# Reading a FliS minibinder, mutation by mutation

The target is the flagellar secretion chaperone FliS from Deferribacterales.

Target sequence: MQSPYKNYIKQEVEGATKGKLVLLLYDGAIKFMRVSKKAIEENNIQEAHNNIMKAQNIIYELMSTLNMDVGYISRNLMRLYDFMIWQLIEANKEKSKEKVDSVINLMSSLREAWKEVVQKEEGSSKQEQEEGKSINFAG

Starting binder sequence: KINKKDLINFMRPLIVMEAGLDLKEQKKLKKTLEKVFNKSNLDTEEEVKKAWKEFEKEAKKNGLEFDYSKLAEFFIQMWRFVKALFENQ

Computed backbone of the complex, before any changes:
Amino acid sequence: MQSPYKNYIKQEVEGATKGKLVLLLYDGAIKFMRVSKKAIEENNIQEAHNNIMKAQNIIYELMSTLNMDVGYISRNLMRLYDFMIWQLIEANKEKSKEKVDSVINLMSSLREAWKEVVQKEEGSSKQEQEEGKSINFAG
Amino acid sequence: KINKKDLINFMRPLIVMEAGLDLKEQKKLKKTLEKVFNKSNLDTEEEVKKAWKEFEKEAKKNGLEFDYSKLAEFFIQMWRFVKALFENQ
């Protein structure tokens, strides 16, 4: 049986806009980090490592979606994603649940901001055109 | 009207990164940003600069030490970005 997360991703990817895909990636990374934090608390080193690596891979995917032509904001998001990767590398080396939790907090904050942006972009497109095509806001 | 929640949520991670804040300091930061910016008018660049100055005062009072002027430029740029997303206001 497929995990509930994998099944959810399959459905959303097939019909999702780029904005929703970004939110799904955030949710996936946060979930893996939460699993790794619990694994650290339980001294399950292999499980912690595996889930930190999965979260890192998702953050690399997020970095690949950035449109560096947008300028200052995209560059600083790139710096922030890179910082998160670094923090997870250090958390994995030290088995520090505090550093994992710090990255969870940062990604959760960004996730909430992107949720509002995605909702606004979809709403604005719909209002402007009455028969909305989704505006692709992610680069 | 700009969405203050979005602005705060984008700014928190960047401040944490630049200042190297631990979890306790991150909680103080969140409360400080909310306290200052929820009361602030953020419709013009002058109002945004004023709000950032108020944040500097409150953050320093709460023991958050970092290079506020370095982040002021990023704050202005993020405000412009968030404001542009609400182009119909």
């Amino acid at each position: 049986m497929q995990s509930p997360y994998k099944n959810y991703i399959k459905q959303e990817v097939e019909g999702a806009t780029k904005g929703k895909l970004v939110l799904l990636l955030y949710d996936g990374a946060i979930k893996f980090m939460r699993v790794s934090k619990k694994a650290i608390e339980e001294n399950n080193i292999q499980e912690a490592h595996n889930n930190i690596m999965k979260a890192q891979n998702i953050i690399y995917e997020l970095m690949s979606t950035l449109n560096m032509d947008v300028g200052y904001i995209s560059r600083n998001l790139m710096r922030l994603y890179d910082f998160m990767i670094w923090q997870l590398i250090e958390a994995n080396k030290e088995k520090s649940k505090e550093k994992v939790d710090s990255v969870i907090n940062l990604m959760s904050s960004l996730r909430e901001a992107w949720k509002e942006v995605v909702q606004k972009e979809e709403g604005s497109s719909k209002q402007e055109q009455e028969e909305g095509k989704s505006i692709n806001f992610a680069g | 009207k700009i969405n203050k929640k979005d602005l705060i949520n984008f700014m928190r991670p960047l401040i944490v990164m630049e200042a190297g804040l631990d979890l306790k300091e991150q909680k103080k930061l969140k409360k400080t940003l909310e306290k200052v910016f929820n009361k602030s008018n953020l419709d013009t660049e002058e109002e945004v600069k004023k709000a950032w100055k108020e944040f500097e005062k409150e953050a320093k009072k709460n023991g958050l030490e970092f290079d506020y002027s370095k982040l002021a430029e990023f704050f202005i740029q993020m405000w412009r970005f968030v404001k542009a997303l609400f182009e119909n206001q």

Every structure and binding outcome here is predicted by computation rather than measured.

## 1. R12H

True or false: R12H changes binding very little compared with the reference, the best design so far (for now, the starting binder).

Prediction: True. Binder R12, on helix 1, hydrogen-bonds to target S109, while histidine only grazes target L106 and S109. Binder N9 also loses its hydrogen bonds to S109, so these bonds appear dispensable. The reference stays unchanged unless a mutant beats it.

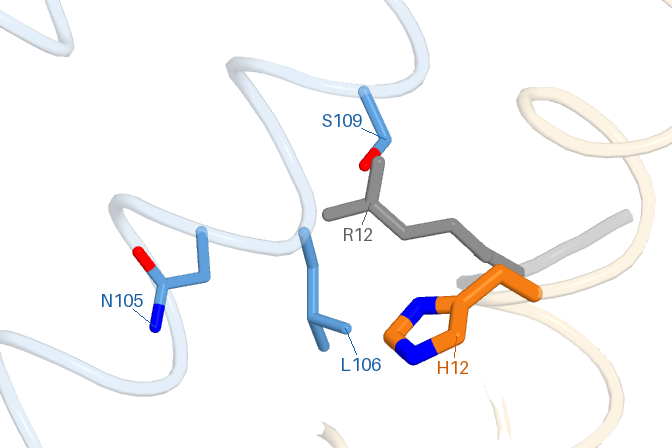
R12H, with the old side chain in gray, the new one in orange, and target N105, L106 and S109 in blue. Here and below, any dashes link polar atoms that lie close in one sampled model; the discussion ignores those that don't recur across predictions.

## 2. P13D

Does P13D hold FliS more firmly than the reference does?

Prediction: No, far less firmly. Binder P13, on helix 1, nestles against target L80, L106, S109 and L110. The mutant cannot be placed reliably on FliS, perhaps because this mostly hydrophobic patch depends on the fit of proline's compact ring.

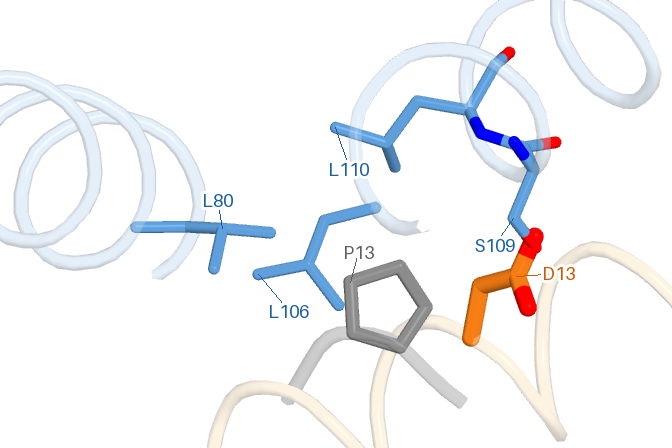
P13D overlaid on the reference pose, with target L80, L106, S109 and L110.

## 3. N9W

What happens to binding in the N9W mutant?

Prediction: It likely drops sharply. Binder N9, on helix 1, hydrogen-bonds to target S109 and lies against S109 and A113. Tryptophan yields no dependable complex. Since R12H loses those hydrogen bonds harmlessly, bulk is the likelier problem.

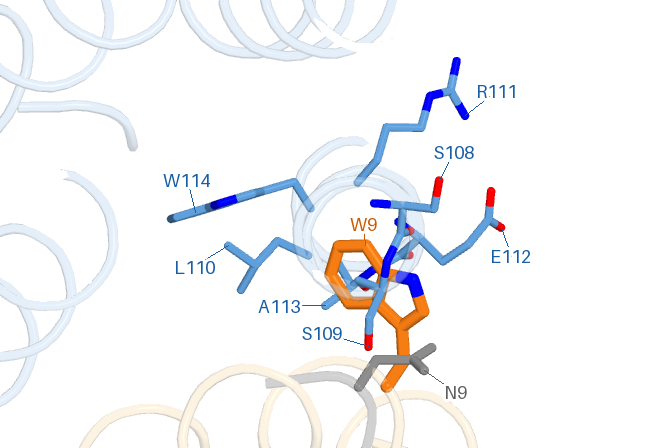
N9W overlaid on the reference pose, beside target S108 through W114.

## 4. L23P

Would L23P bind any differently from the reference?

Prediction: Yes, far more weakly. Binder L23, on helix 2, rests against target E98, D101 and S102. The mutant's placement is uncertain, but proline lacks a backbone NH and may distort the helix that presents this contact.

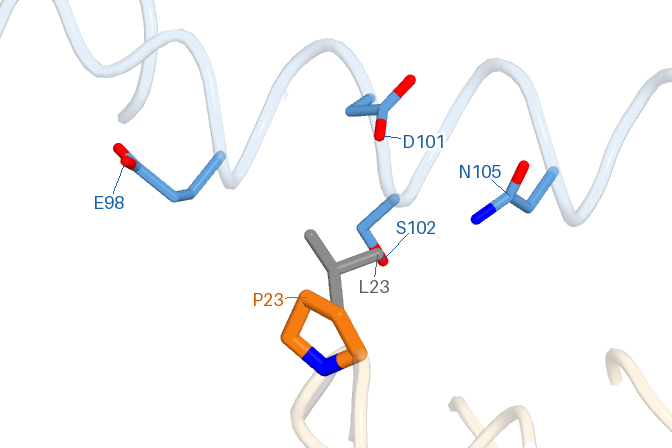
L23P overlaid on the reference pose, with target E98, D101, S102 and N105.

## 5. P13L

True or false: P13L makes little difference to binding.

Prediction: False; binding deteriorates severely. No convincing arrangement replaces proline's fit against target L80, L106, S109 and L110. Leucine is nonpolar, so hydrophobicity alone seems insufficient at this binder position.

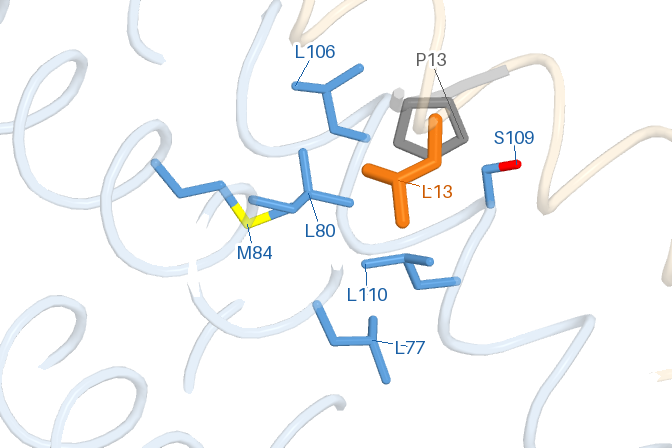
P13L overlaid on the reference pose, near target L80, L106, S109 and L110.

## 6. V16W

Is FliS bound more firmly by V16W than by the reference?

Prediction: No, much less firmly. Binder V16, on helix 1, makes a hydrophobic contact with target L106. With tryptophan, no reliable binding mode emerges, possibly because the large ring has too little room.

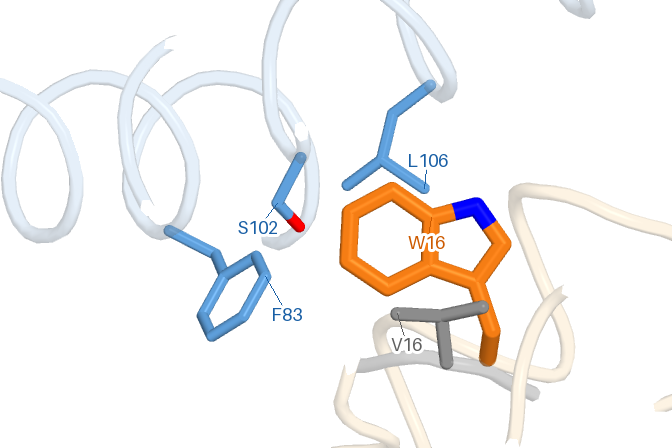
V16W overlaid on the reference pose, with target F83, S102 and L106.

## 7. E87Q

What does E87Q do to binding?

Prediction: It likely stays put. Neither glutamate nor glutamine keeps a steady contact with FliS from this spot on binder helix 4, which probably makes the charge unimportant.

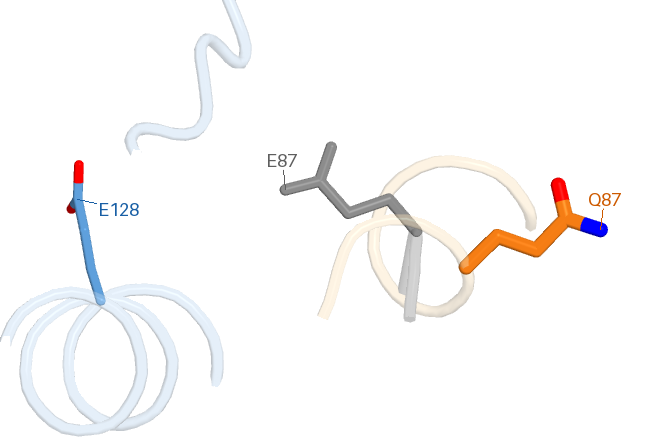
E87Q, shown with target E128.

## 8. E73R

Would E73R change how well the binder holds FliS?

Prediction: Yes, it binds more weakly. On binder helix 4, both side chains only brush target Y72. Elsewhere, binder F86 gains contact with target V117, while binder L14 and L23 lose their packing against target N76 and E98, respectively. The local contacts do not explain the decline.

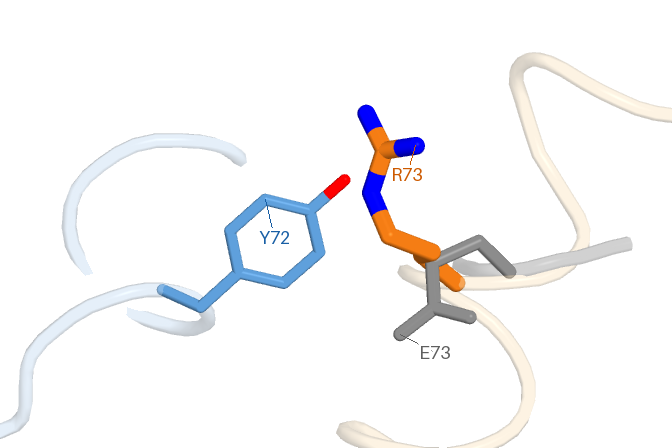
E73R, shown with target Y72.

## 9. P13A

True or false: P13A binds much as the reference does.

Prediction: False; binding deteriorates greatly. Alanine is small and suits helices, yet the mutant finds no trustworthy position on FliS. Crowding can hardly be the cause, which points to proline's particular shape against the target leucines, or its effect on the binder backbone.

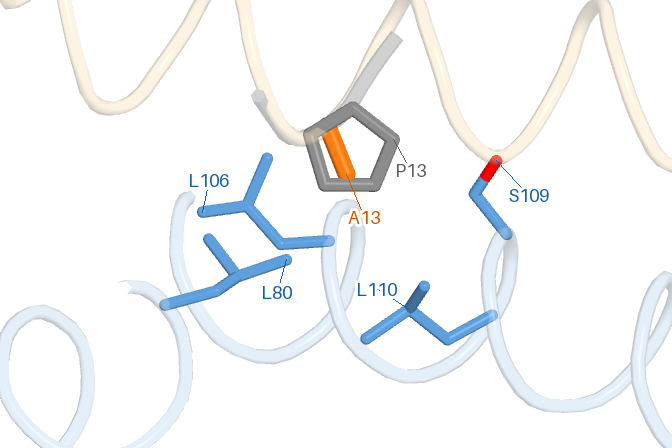
P13A overlaid on the reference pose, with target L80, L106, S109 and L110.

## 10. N88D

Does N88D give a firmer hold than the reference?

Prediction: No, about as firm. Binder N88, in the C-terminal loop, skims target S124. Aspartate forms a salt bridge with target K120, but a charge pair at a potentially mobile chain end may be worth little. The reference keeps N88.

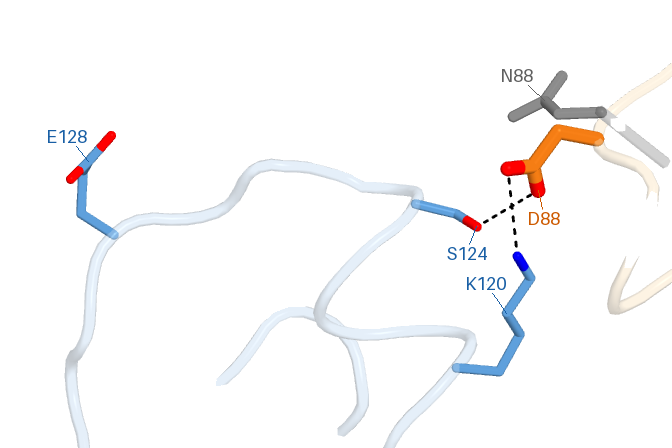
N88D, shown with target K120, S124 and E128.

## 11. L14E

What happens to binding with L14E?

Prediction: It likely falls steeply. Binder L14, on helix 1, leans on target N76 and L80. Glutamate leaves the complex poorly defined, plausibly because burying a charge beside a leucine is costly.

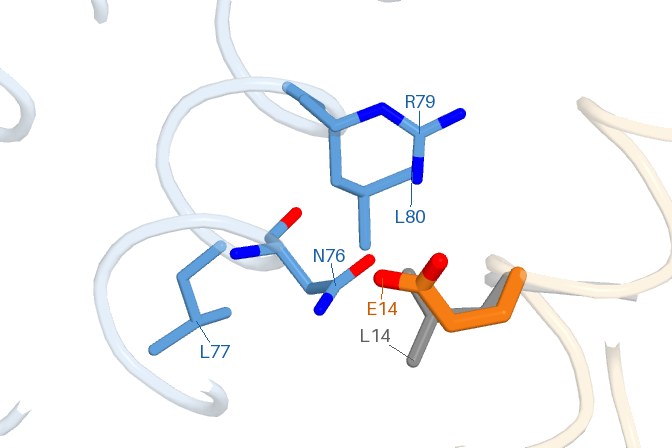
L14E overlaid on the reference pose, with target N76, L77, R79 and L80.

## 12. M78Q

Would M78Q bind FliS any differently?

Prediction: Yes, more weakly. Binder M78, on helix 4, packs against target I73. Glutamine hardly reaches that residue, and binder F74 loses its contact with it too. A polar amide seems a poor partner for isoleucine.

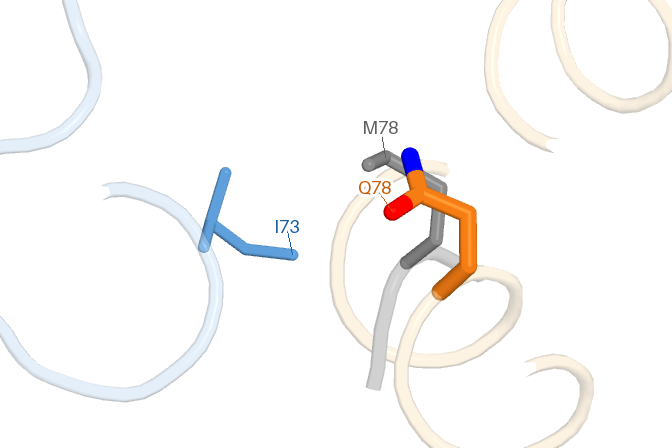
M78Q, shown with target I73.

## 13. F86W

True or false: F86W leaves binding nearly unchanged.

Prediction: True. Binder F86, on helix 4, makes only glancing contact with target K120. The larger tryptophan settles against that lysine, but the added packing brings no evident benefit and is not kept.

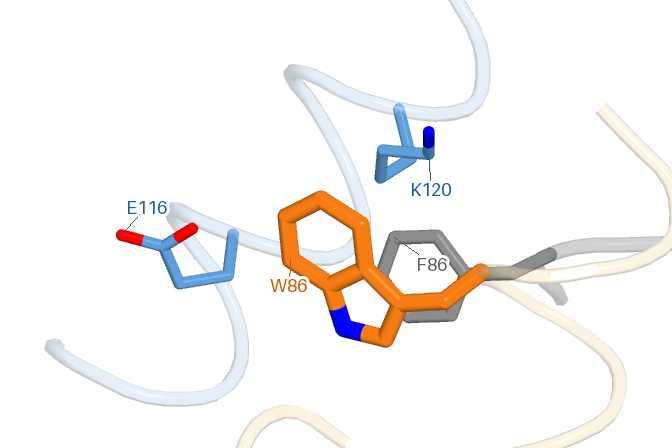
F86W, shown with target E116 and K120.

## 14. N3D

Does N3D grip FliS more firmly than the reference?

Prediction: No, less firmly. Binder N3, in the N-terminal loop, hydrogen-bonds to target E116. Aspartate instead puts a negative charge near that glutamate, probably trading attraction for repulsion.

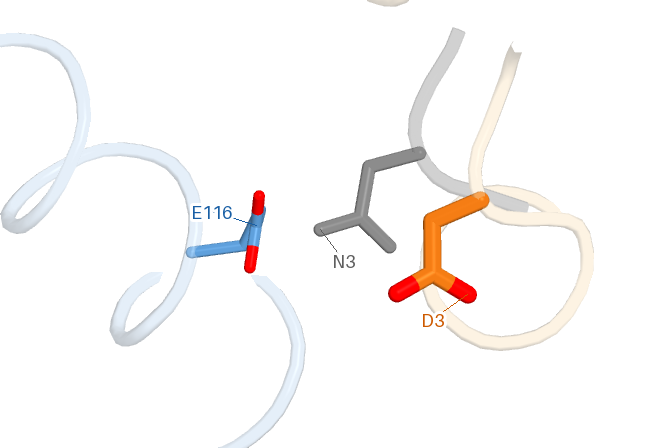
N3D, shown with target E116.

## 15. L85M

How does binding respond to L85M?

Prediction: It likely holds steady. Binder L85, on helix 4, sits against target V117, whereas methionine lightly touches target V117, K120 and E121. Looser packing appears tolerable here.

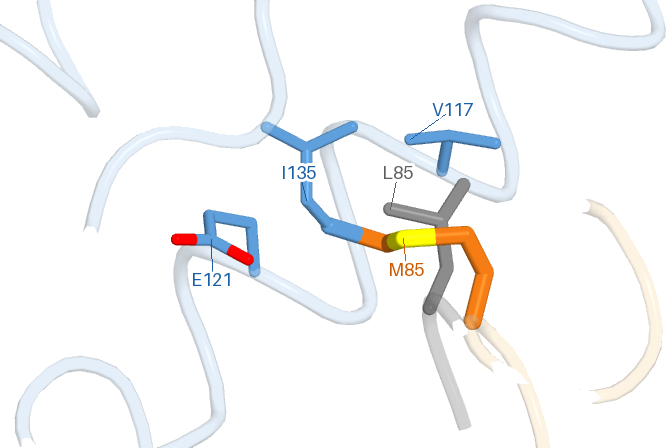
L85M, shown with target V117, E121 and I135.

## 16. L14F

Would L14F bind any differently from the reference?

Prediction: Yes, far more strongly. Phenylalanine keeps leucine's contacts with target N76 and L80 and also reaches target L77. Elsewhere, binder F86 gains packing against target V117. The ring probably fills this hydrophobic site more completely, consistent with glutamate's poor showing here. L14F becomes the reference.

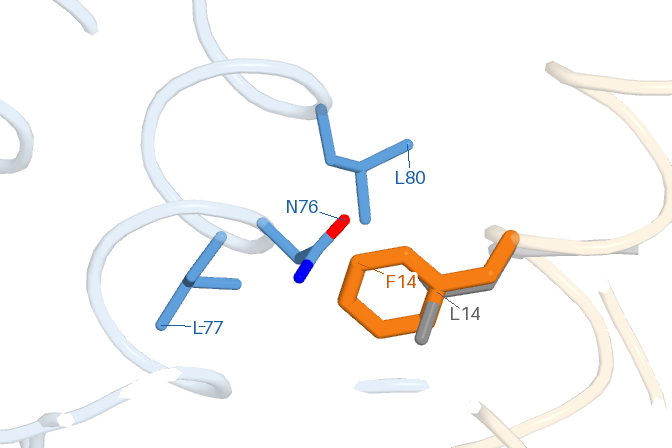
L14F, shown with target N76, L77 and L80.

## 17. P13M

True or false: adding P13M to the L14F reference changes binding very little.

Prediction: False; binding deteriorates drastically. Even flexible, nonpolar methionine gives no credible complex when it replaces the proline facing target L80, L106, S109 and L110. As with aspartate, leucine and alanine, the missing ingredient seems to be proline's geometry.

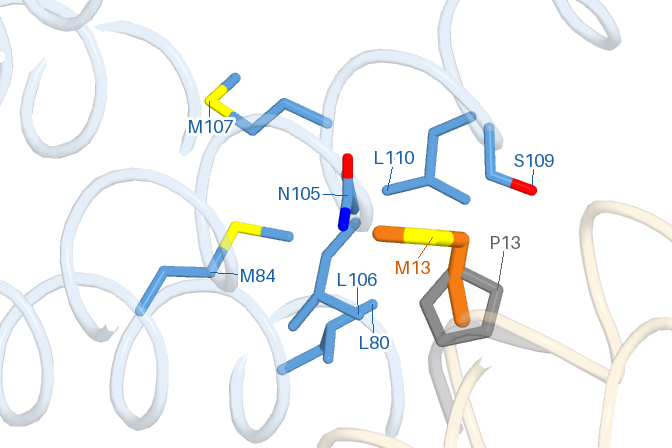
P13M overlaid on the reference pose, near target L80, L106, S109 and L110.

## 18. D6V

Does adding D6V leave FliS more firmly bound than L14F alone does?

Prediction: Yes, more firmly. Binder D6, on helix 1, presses a negative charge close to target E116. Valine retains contact with E116 and adds target A113. Binder K5 also gains a salt bridge to target E112, and binder F10 regains packing against target L110. Relief of repulsion probably contributes, mirroring N3D. D6V is carried forward.

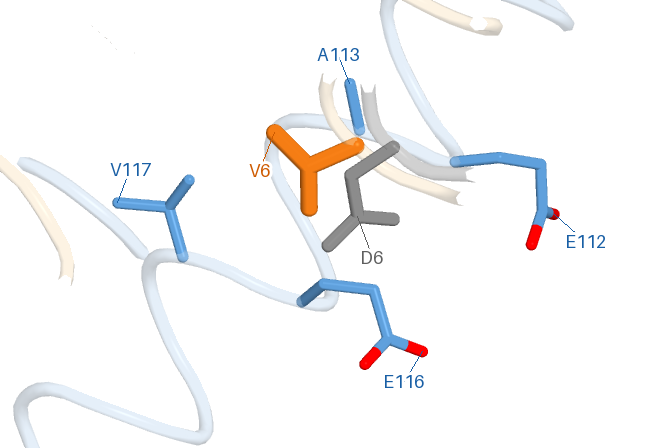
D6V, shown with target E112, A113, E116 and V117.

## What FliS wants from a binder

The best design overall is D6V+L14F, predicted to bind far better than the start, with a confidently modelled interface.

Final sequence: KINKKVLINFMRPFIVMEAGLDLKEQKKLKKTLEKVFNKSNLDTEEEVKKAWKEFEKEAKKNGLEFDYSKLAEFFIQMWRFVKALFENQ

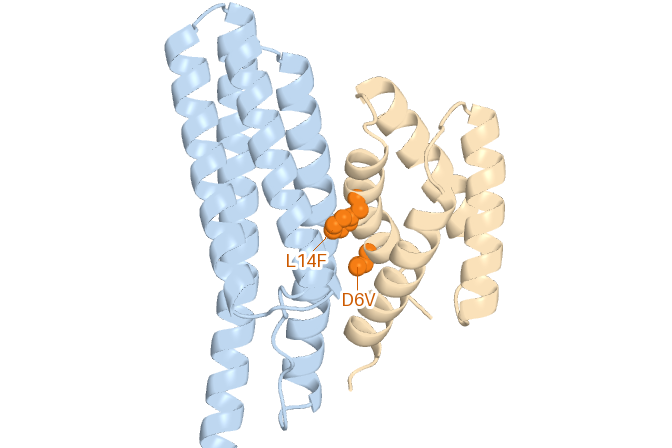
The final complex, with FliS in pale blue, the binder in pale orange, and the D6V and L14F side chains as orange spheres.

The predictions favor a closely fitted, largely nonpolar face on binder helix 1. They call for proline at 13, against target L80, L106 and L110, and phenylalanine at 14, against target N76, L77 and L80. Binder positions 9 and 16 do much better with compact asparagine and valine than with tryptophan. Binder F10, M17 and E18 also make contacts, though no mutant tests them.

Beyond that helix, the predictions favor keeping binder L23 on helix 2 and nonpolar M78 against target I73. Near target E116, they prefer uncharged binder residues: asparagine at 3 and valine at 6.

Binder changes expected to hurt include replacing P13, putting proline at 23 or arginine at 73, and placing negative charge at 3, 6 or 14. The mutations tried at 12 and at 85 through 88 make little predicted difference, even when they add a contact.